A glutamate was the most distinctive residue of this binding site: an acidic side chain on a helix, with leucines and a phenylalanine for company. It belonged to the target, a lactoylglutathione lyase-like lyase from Pseudomonas, and the binder was a 114-residue nanobody. All structures and effects described here came from computation, and none was measured in an experiment.

Target sequence (possibly one domain of the protein): MIGYVMIGSNDIKKSRRFYDPLMKFLGAAPKATASDERVAYVPAGGSPVLALTRPYNGEPASAGNGTMIALPVASRSLVEEAYALVLSLGAVDDGAPGVRSDGVNSFYSCYFRDTVGNKLCICHFG

Starting nanobody: DVQLQESGGGLVQAGGSLRLSCAASGSIDSFAIVGWWRQAPGKEREFVARIAANGITNLADSVKGRFTISIDSAENTLALQMNRLKPEDTAVYYCFAIQGRRYWGQGTQVTVSS

The two are predicted to dock like this:
Amino acid sequence: MIGYVMIGSNDIKKSRRFYDPLMKFLGAAPKATASDERVAYVPAGGSPVLALTRPYNGEPASAGNGTMIALPVASRSLVEEAYALVLSLGAVDDGAPGVRSDGVNSFYSCYFRDTVGNKLCICHFG
Amino acid sequence: DVQLQESGGGLVQAGGSLRLSCAASGSIDSFAIVGWWRQAPGKEREFVARIAANGITNLADSVKGRFTISIDSAENTLALQMNRLKPEDTAVYYCFAIQGRRYWGQGTQVTVSS
């Protein structure tokens, strides 16, 4: 079980312009601290699933090489919609929607990078 | 929960125009994406147009230059202006909205006679 994922940001306002619409698409609303130095995204009736923060150590945020965050959706058409949305929000394209397999499972997914270079995936298992 | 209701469908001659509207039970501005799909007889439902909360629109290639999608926040409606209609535009048009999941309206018939 994963509780939530923390993503480092160098500019919370800029990161929110990307993540607020994407997380709304996924059904989660932002809850920011009074200082706007941290934002959590919370599904209705749920706990935080993803959060943005300035790095605790004060150093610039960077992408973790080999790390990818997969965000599931209920249909292939929602993968297509999410892909169009994130590109419109300034994501760097890293793989158009299509069928993928890891040799055991098959799924429908797209890939992109946020403004800090973090790799994400919108996927549907089916 | 979320209810979407289309209006403005009907019969029109080729070359004519129609304006579809979609009313939502909640605020139309609350959705991440709103838009339109259509389904012709015997075919799969196909994408027509969408507008995202940030105002960015996308239209299917088959309707670019002829259709326009917009939100009227004051009226709390989504609109699809359809100009230079062709017989191949004949379909049931469905409003949709996305927030966590996709919601569909019941559809409105558009018939374009030659």

Residues are numbered sequentially along each chain, not by an antibody scheme. In the starting model, the glutamate, E81, formed salt bridges with the nanobody's R50 in CDR2 and R102 in CDR3. CDR1 lay against the target's K24 and F25, while CDR2 reached its S88. Each design was made from, and compared with, the parent sequence, meaning the best one up to that point.

## Design 1: D29E/F96L

The first design lengthened the nanobody's D29 in CDR1, which had a backbone hydrogen bond to the target's K24, and replaced F96 in CDR3, which rested against the target's E81. Together the mutations were predicted to diminish binding greatly, and they were discarded. The complex could not be modelled reliably. Losing the aromatic ring beside E81 was a plausible cause, but the two effects could not be separated.

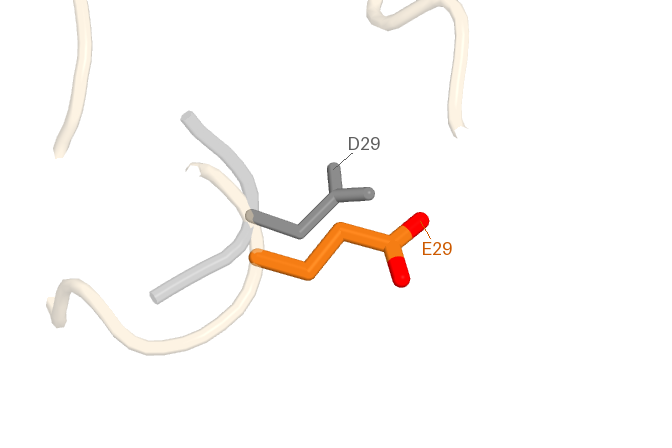
D29E, with no target residue near enough to draw; in all close-ups the old side chain is gray, the new one orange and the target's residues blue. These views use one predicted model apiece and draw its polar contacts as dashes; the text goes by what most predictions agree on, which may be fewer bonds.

## Design 2: F96W

Here F96 alone was changed, exchanging the ring that lay against the target's E81 for a larger one. A steep drop in binding was predicted, so the parent sequence stayed. No dependable binding geometry emerged. Tryptophan's fused rings may have been too bulky for the space next to the glutamate.

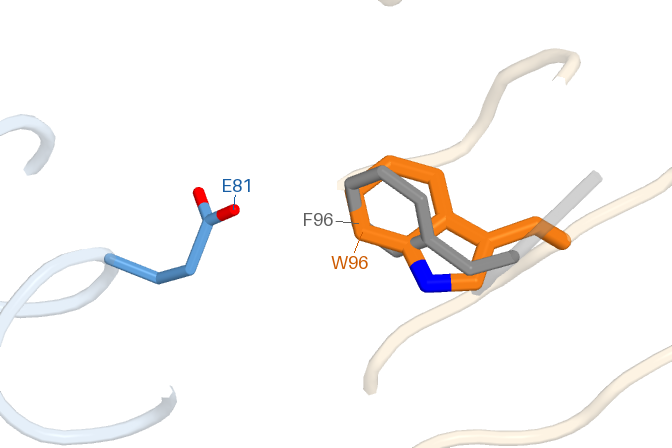
F96W with the target's E81.

## Design 3: S30G/I98L

S30 in CDR1 had a backbone hydrogen bond to the target's K24, and I98 in CDR3 nestled against the target's F25, L78 and E81. Replacing both was predicted to diminish binding severely, and neither mutation was kept. The nanobody's placement became uncertain. Glycine can loosen a loop, and leucine branches at a different carbon from isoleucine, so either change might have disturbed the fit.

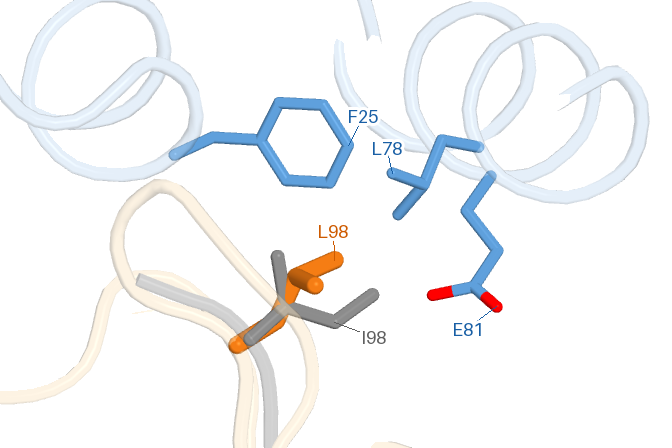
I98L with the target's F25, L78 and E81.

## Design 4: A32E

This mutation put a long, acidic side chain in place of a CDR1 alanine that sat against the target's K24 and F25. Predicted binding fell sharply, and alanine was retained. There was no trustworthy model of the new complex. A glutamate near a lysine can look attractive, but this one probably had too little room and would have pressed its charge against the phenylalanine.

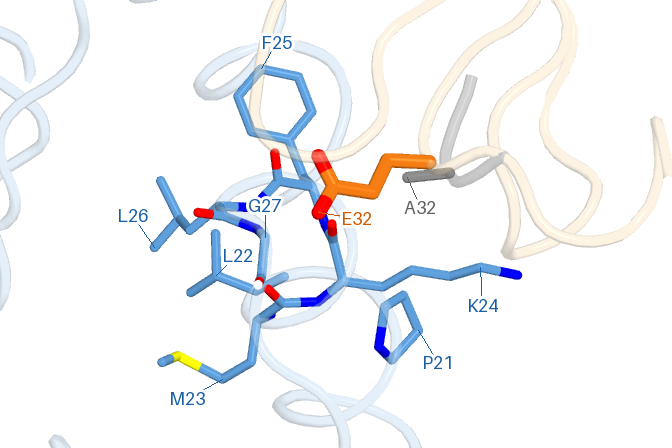
A32E, laid onto the earlier design's pose, with the target's P21 through G27.

## Design 5: G100M

G100 in CDR3 was hydrogen-bonded, backbone to backbone, to the target's F25. Giving it a methionine side chain was predicted to diminish binding, and the design was set aside. The hydrogen bond survived, and M100 even added contact with the target's L26 and G27, so the contacts did not explain the loss. Possibly the loop relied on a backbone shape that glycine adopts more easily than other residues.

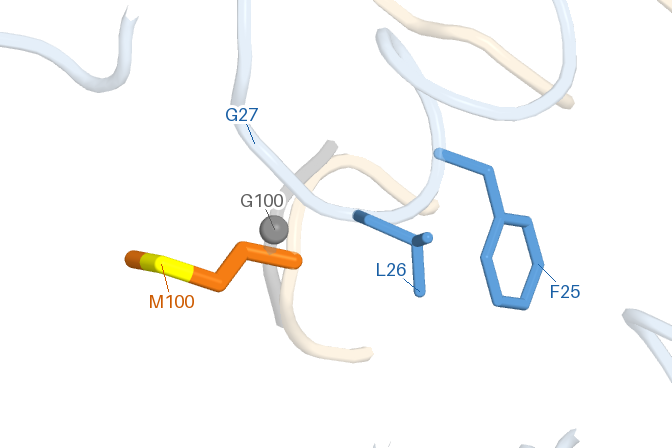
G100M with the target's F25, L26 and G27.

## Design 6: Q99R

Q99, also in CDR3, only grazed the target's K24, F25 and G27. Arginine there was predicted to boost binding, and Q99R joined the parent sequence. R99 remained just as peripheral, while the nanobody's S30 lost its backbone hydrogen bond to K24. Nothing in these contacts accounted for the gain, though an effect on loop shape or overall charge was conceivable.

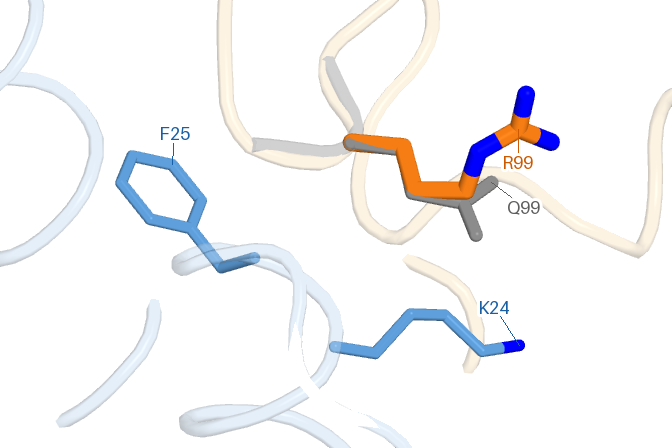
Q99R with the target's K24 and F25.

## Design 7: I56D

I56 in CDR2 leaned on the target's S88, and this design made it an aspartate. The change was predicted to diminish binding and was not carried forward. D56 hardly reached S88, and the nanobody's R50 lost its close packing with the target's E81. Although serine can donate a hydrogen bond to a carboxylate, this spot seemed better served by isoleucine's nonpolar bulk.

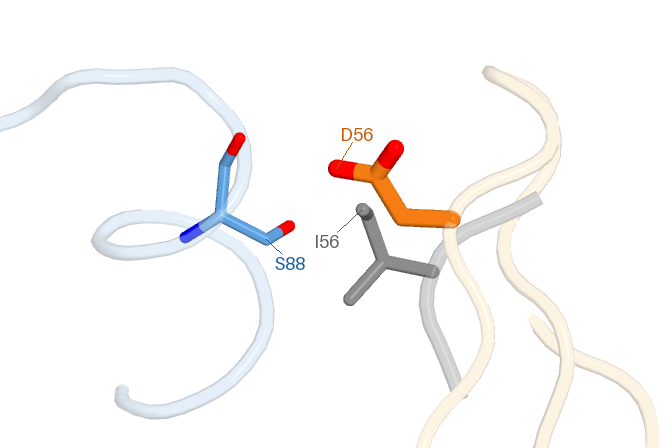
I56D with the target's S88.

## Design 8: I98L

The isoleucine that touched the target's F25, L78 and E81 was again changed to leucine, this time with no accompanying mutation. The prediction was for greatly diminished binding, leaving the parent sequence as it was. Once more the complex could not be placed with confidence. I98L could therefore have been enough to explain design 3, although the parent sequence now carried R99. Since the two residues are isomers, shape was the likely issue: isoleucine branches right next to the backbone, leucine one carbon farther out.

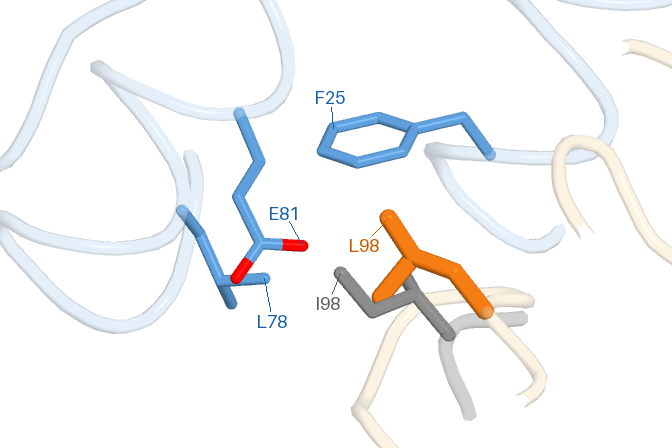
I98L with the target's F25, L78 and E81.

## Design 9: I98V

Valine kept that early branch but shortened the side chain lying against the target's F25, L78 and E81. It was predicted to diminish binding, though less than leucine had, and I98 stayed. V98 still met F25 and L78 but fell short of E81, and the nanobody's R102 also stopped packing against that glutamate. The branching apparently preserved the pose, while isoleucine's extra carbon was needed to fill the space.

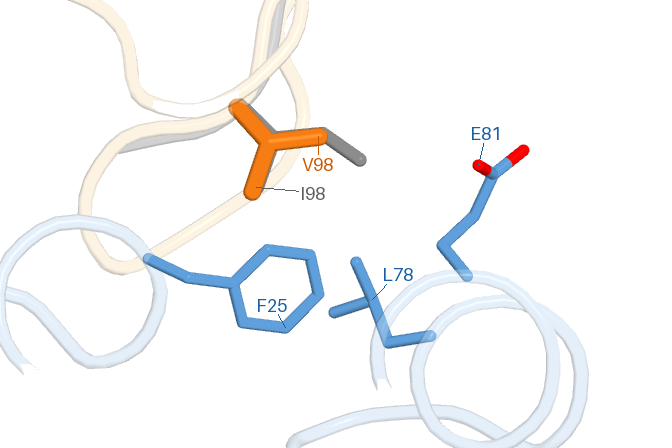
I98V with the target's F25, L78 and E81.

## Design 10: R102E

R102 in CDR3 donated a hydrogen bond to the target's S77 and lay along its E81, with which it formed a salt bridge. Reversing the charge was predicted to diminish binding dramatically, and the mutation was rejected. E102 still hydrogen-bonded to S77 and now touched the target's L78, but the interactions with E81 were gone. Most likely, these contacts could not make up for turning an attraction between opposite charges into a repulsion.

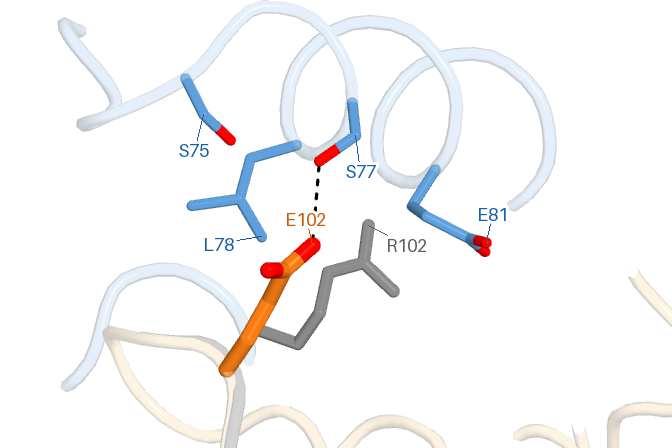
R102E with the target's S75, S77, L78 and E81.

## Design 11: I98S

This design placed a small, polar serine where I98 met the target's F25, L78 and E81. Binding was predicted to suffer heavily, so isoleucine remained. No reliable arrangement of the two proteins was found. Serine presumably left a gap beside the hydrophobic F25 and L78. With leucine and valine, this suggested that the position needed the right size, shape and nonpolar character all at once.

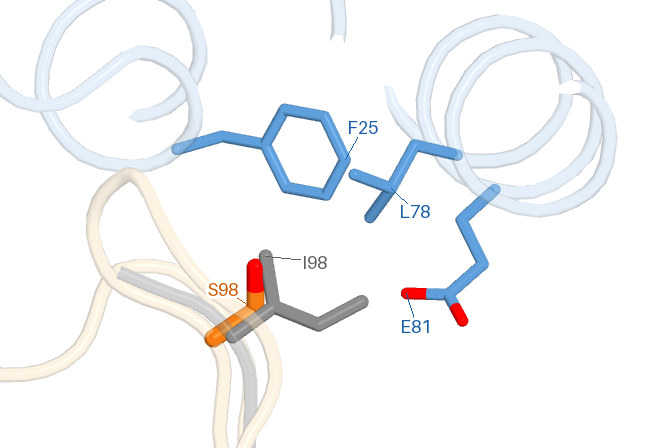
I98S with the target's F25, L78 and E81.

## Design 12: A52F/T57I

Both mutations were in CDR2, where A52 made only glancing contact with the target's L85 and T57 had no consistent contact with the target. The pair was predicted to boost binding, and both entered the parent sequence. F52 spread across the target's A84, L85 and S88, whereas I57 stayed out of the interface. The nanobody's R50 lost its packing against E81. Covering a largely nonpolar helix face with an aromatic ring was a plausible source of the gain, but neither mutation was tried alone, so the credit belonged to the pair.

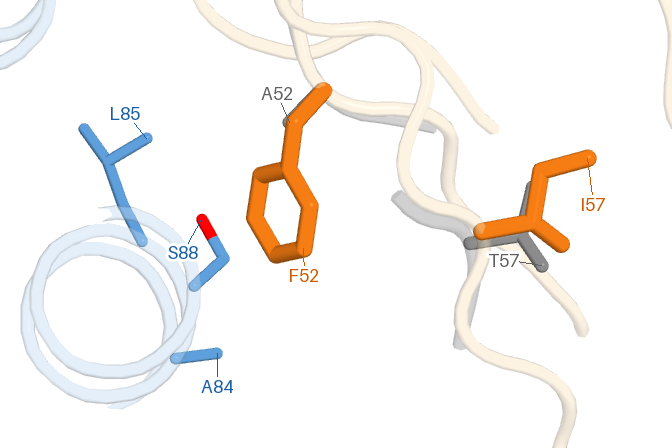
A52F/T57I with the target's A84, L85 and S88.

## Design 13: S30D

By this stage, S30 in CDR1 merely brushed the target's K24. Aspartate left predicted binding essentially unchanged and was not adopted. D30 was equally marginal and formed no salt bridge with the lysine. Elsewhere, the nanobody's W37 gained a hydrogen bond to the target's E81, with no evident net benefit. Opposite charges at the rim of an interface often contribute little, because water screens them.

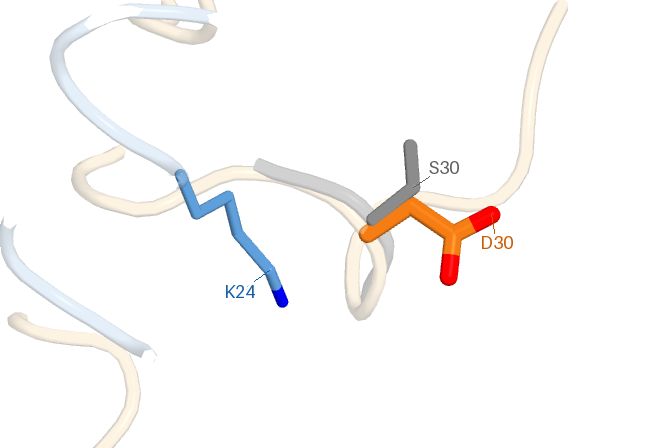
S30D with the target's K24.

## Design 14: I33Y

I33 in CDR1, which in the current parent sequence fitted against both F25 and E81 of the target, became a tyrosine. A large loss of binding was predicted, and the design was dropped. The modelling gave no clear docking position. A long, rigid ring probably could not be accommodated where the compact isoleucine had bridged the two target helices.

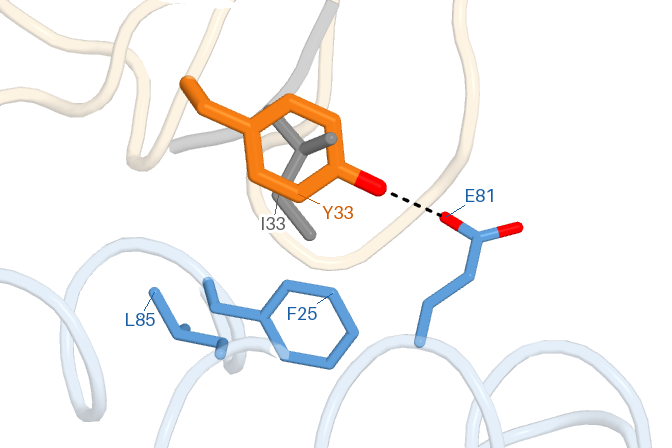
I33Y with the target's F25, E81 and L85.

## Design 15: I33E

The same isoleucine, with its contacts to the target's F25 and E81, was next replaced by glutamate. This too was predicted to diminish binding greatly, so I33 was kept. The bound structure was again unresolved. The new carboxylate would probably have faced both a nonpolar ring and the like charge of E81. Taken together, the two variants pointed to a preference for a medium-sized hydrophobic residue.

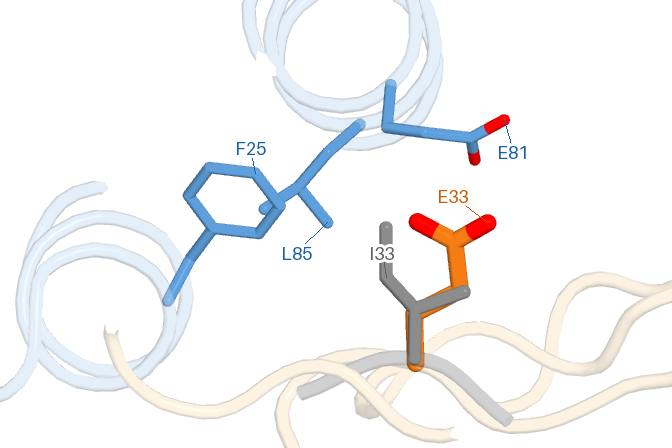
I33E with the target's F25, E81 and L85.

## Design 16: F52N/N54L

In CDR2, F52 covered the target's A84, L85 and S88, while N54 lay at the fringe of its S88 and L89. Making the first polar and the second nonpolar was predicted to diminish binding by a wide margin, and the parent sequence stood. N52 touched L85 and hydrogen-bonded to S88 but no longer covered A84. L54 settled against L89, and the nanobody's I33 lost contact with E81. The result was consistent with the ring at 52 being valuable, though N54L may have shared the blame.

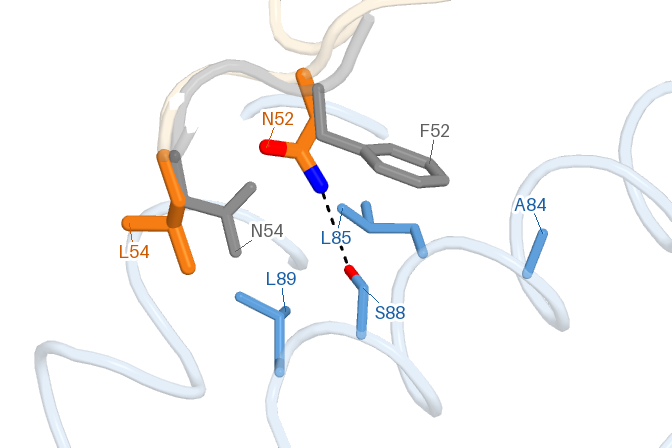
F52N/N54L with the target's A84, L85, S88 and L89.

## Design 17: F96Y

This mutation added a hydroxyl group to the CDR3 ring resting against the target's E81. It was predicted to boost binding, and the design became the parent sequence. Y96 kept the packing and also donated a hydrogen bond to E81. Unlike the tryptophan of design 2 or the leucine of design 1, tyrosine preserved the original ring shape, which probably let it offer the carboxylate a partner without disrupting the fit.

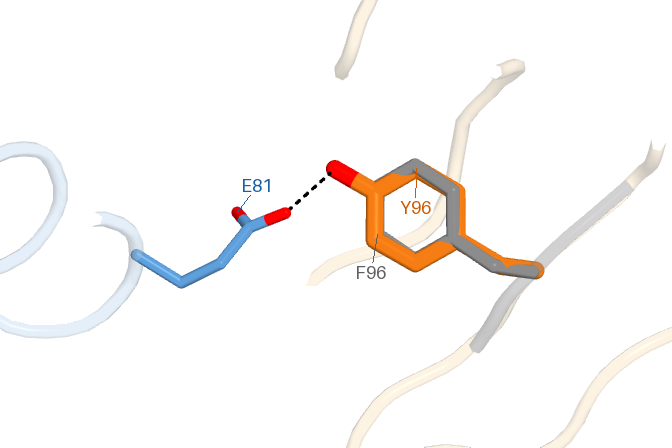
F96Y with the target's E81.

## Design 18: F31H

F31 in CDR1 had only faint contact with the target's K24. With histidine in its place, binding was predicted to stay about level, and phenylalanine was retained. H31 was similarly remote from the lysine. The nanobody's R99 gained packing against K24, while its D29 lost the backbone hydrogen bond to that residue. These shifts may have offset each other, or simply mattered little at this edge.

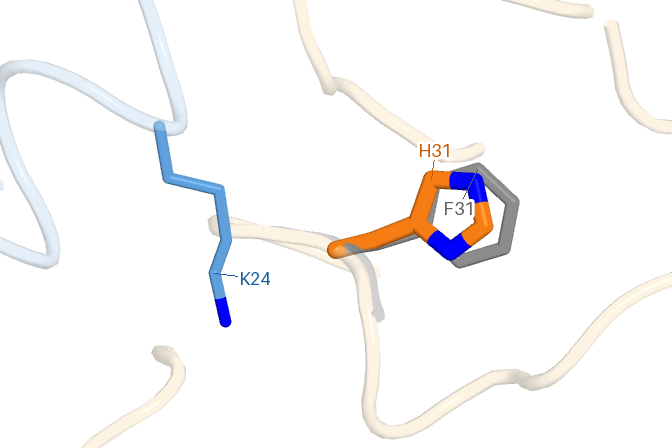
F31H with the target's K24.

## The best design

Design 17 was the best overall. It carried A52F/T57I/F96Y/Q99R, had a confidently modelled interface, and was predicted to bind far better than the starting nanobody.

Final sequence: DVQLQESGGGLVQAGGSLRLSCAASGSIDSFAIVGWWRQAPGKEREFVARIFANGIINLADSVKGRFTISIDSAENTLALQMNRLKPEDTAVYYCYAIRGRRYWGQGTQVTVSS

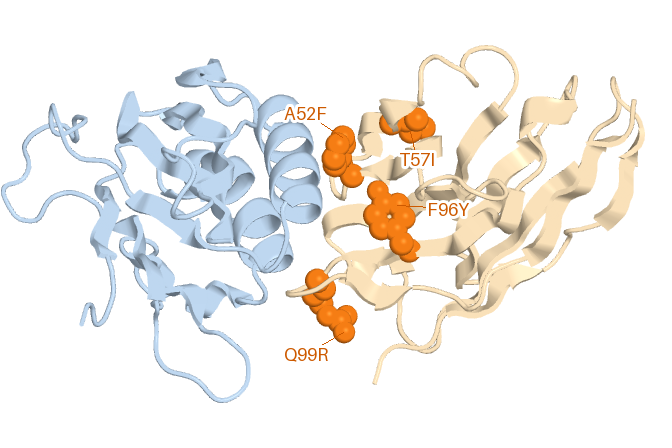
The final complex, with the target pale blue, the nanobody pale orange and side chains that differ from the start shown as orange spheres.

## What the target wanted

The predictions favored a binder that surrounded the target's E81 with complementary chemistry: salt bridges from R50 and R102, and a tyrosine at 96 that both packed and hydrogen-bonded. Beside these, they favored snug isoleucines at 33 and 98 against the target's F25, with I98 also reaching its L78. Near the target's K24 and F25, small residues were preferred, alanine at 32 and glycine at 100, the latter bonding through its backbone.

On the helix face formed by the target's A84, L85 and S88, the models favored nonpolar cover from F52 and I56, with N54 hydrogen-bonding to the backbone of S88. R99 was favored for unclear reasons, and I57 only in company with F52. Positions 30 and 31 appeared indifferent to the single mutations tried.

The predictions argued against acidic residues at binder positions 32, 33, 56 and 102, against oversized rings at 33 and 96, and against reshaping or shrinking I98, even conservatively.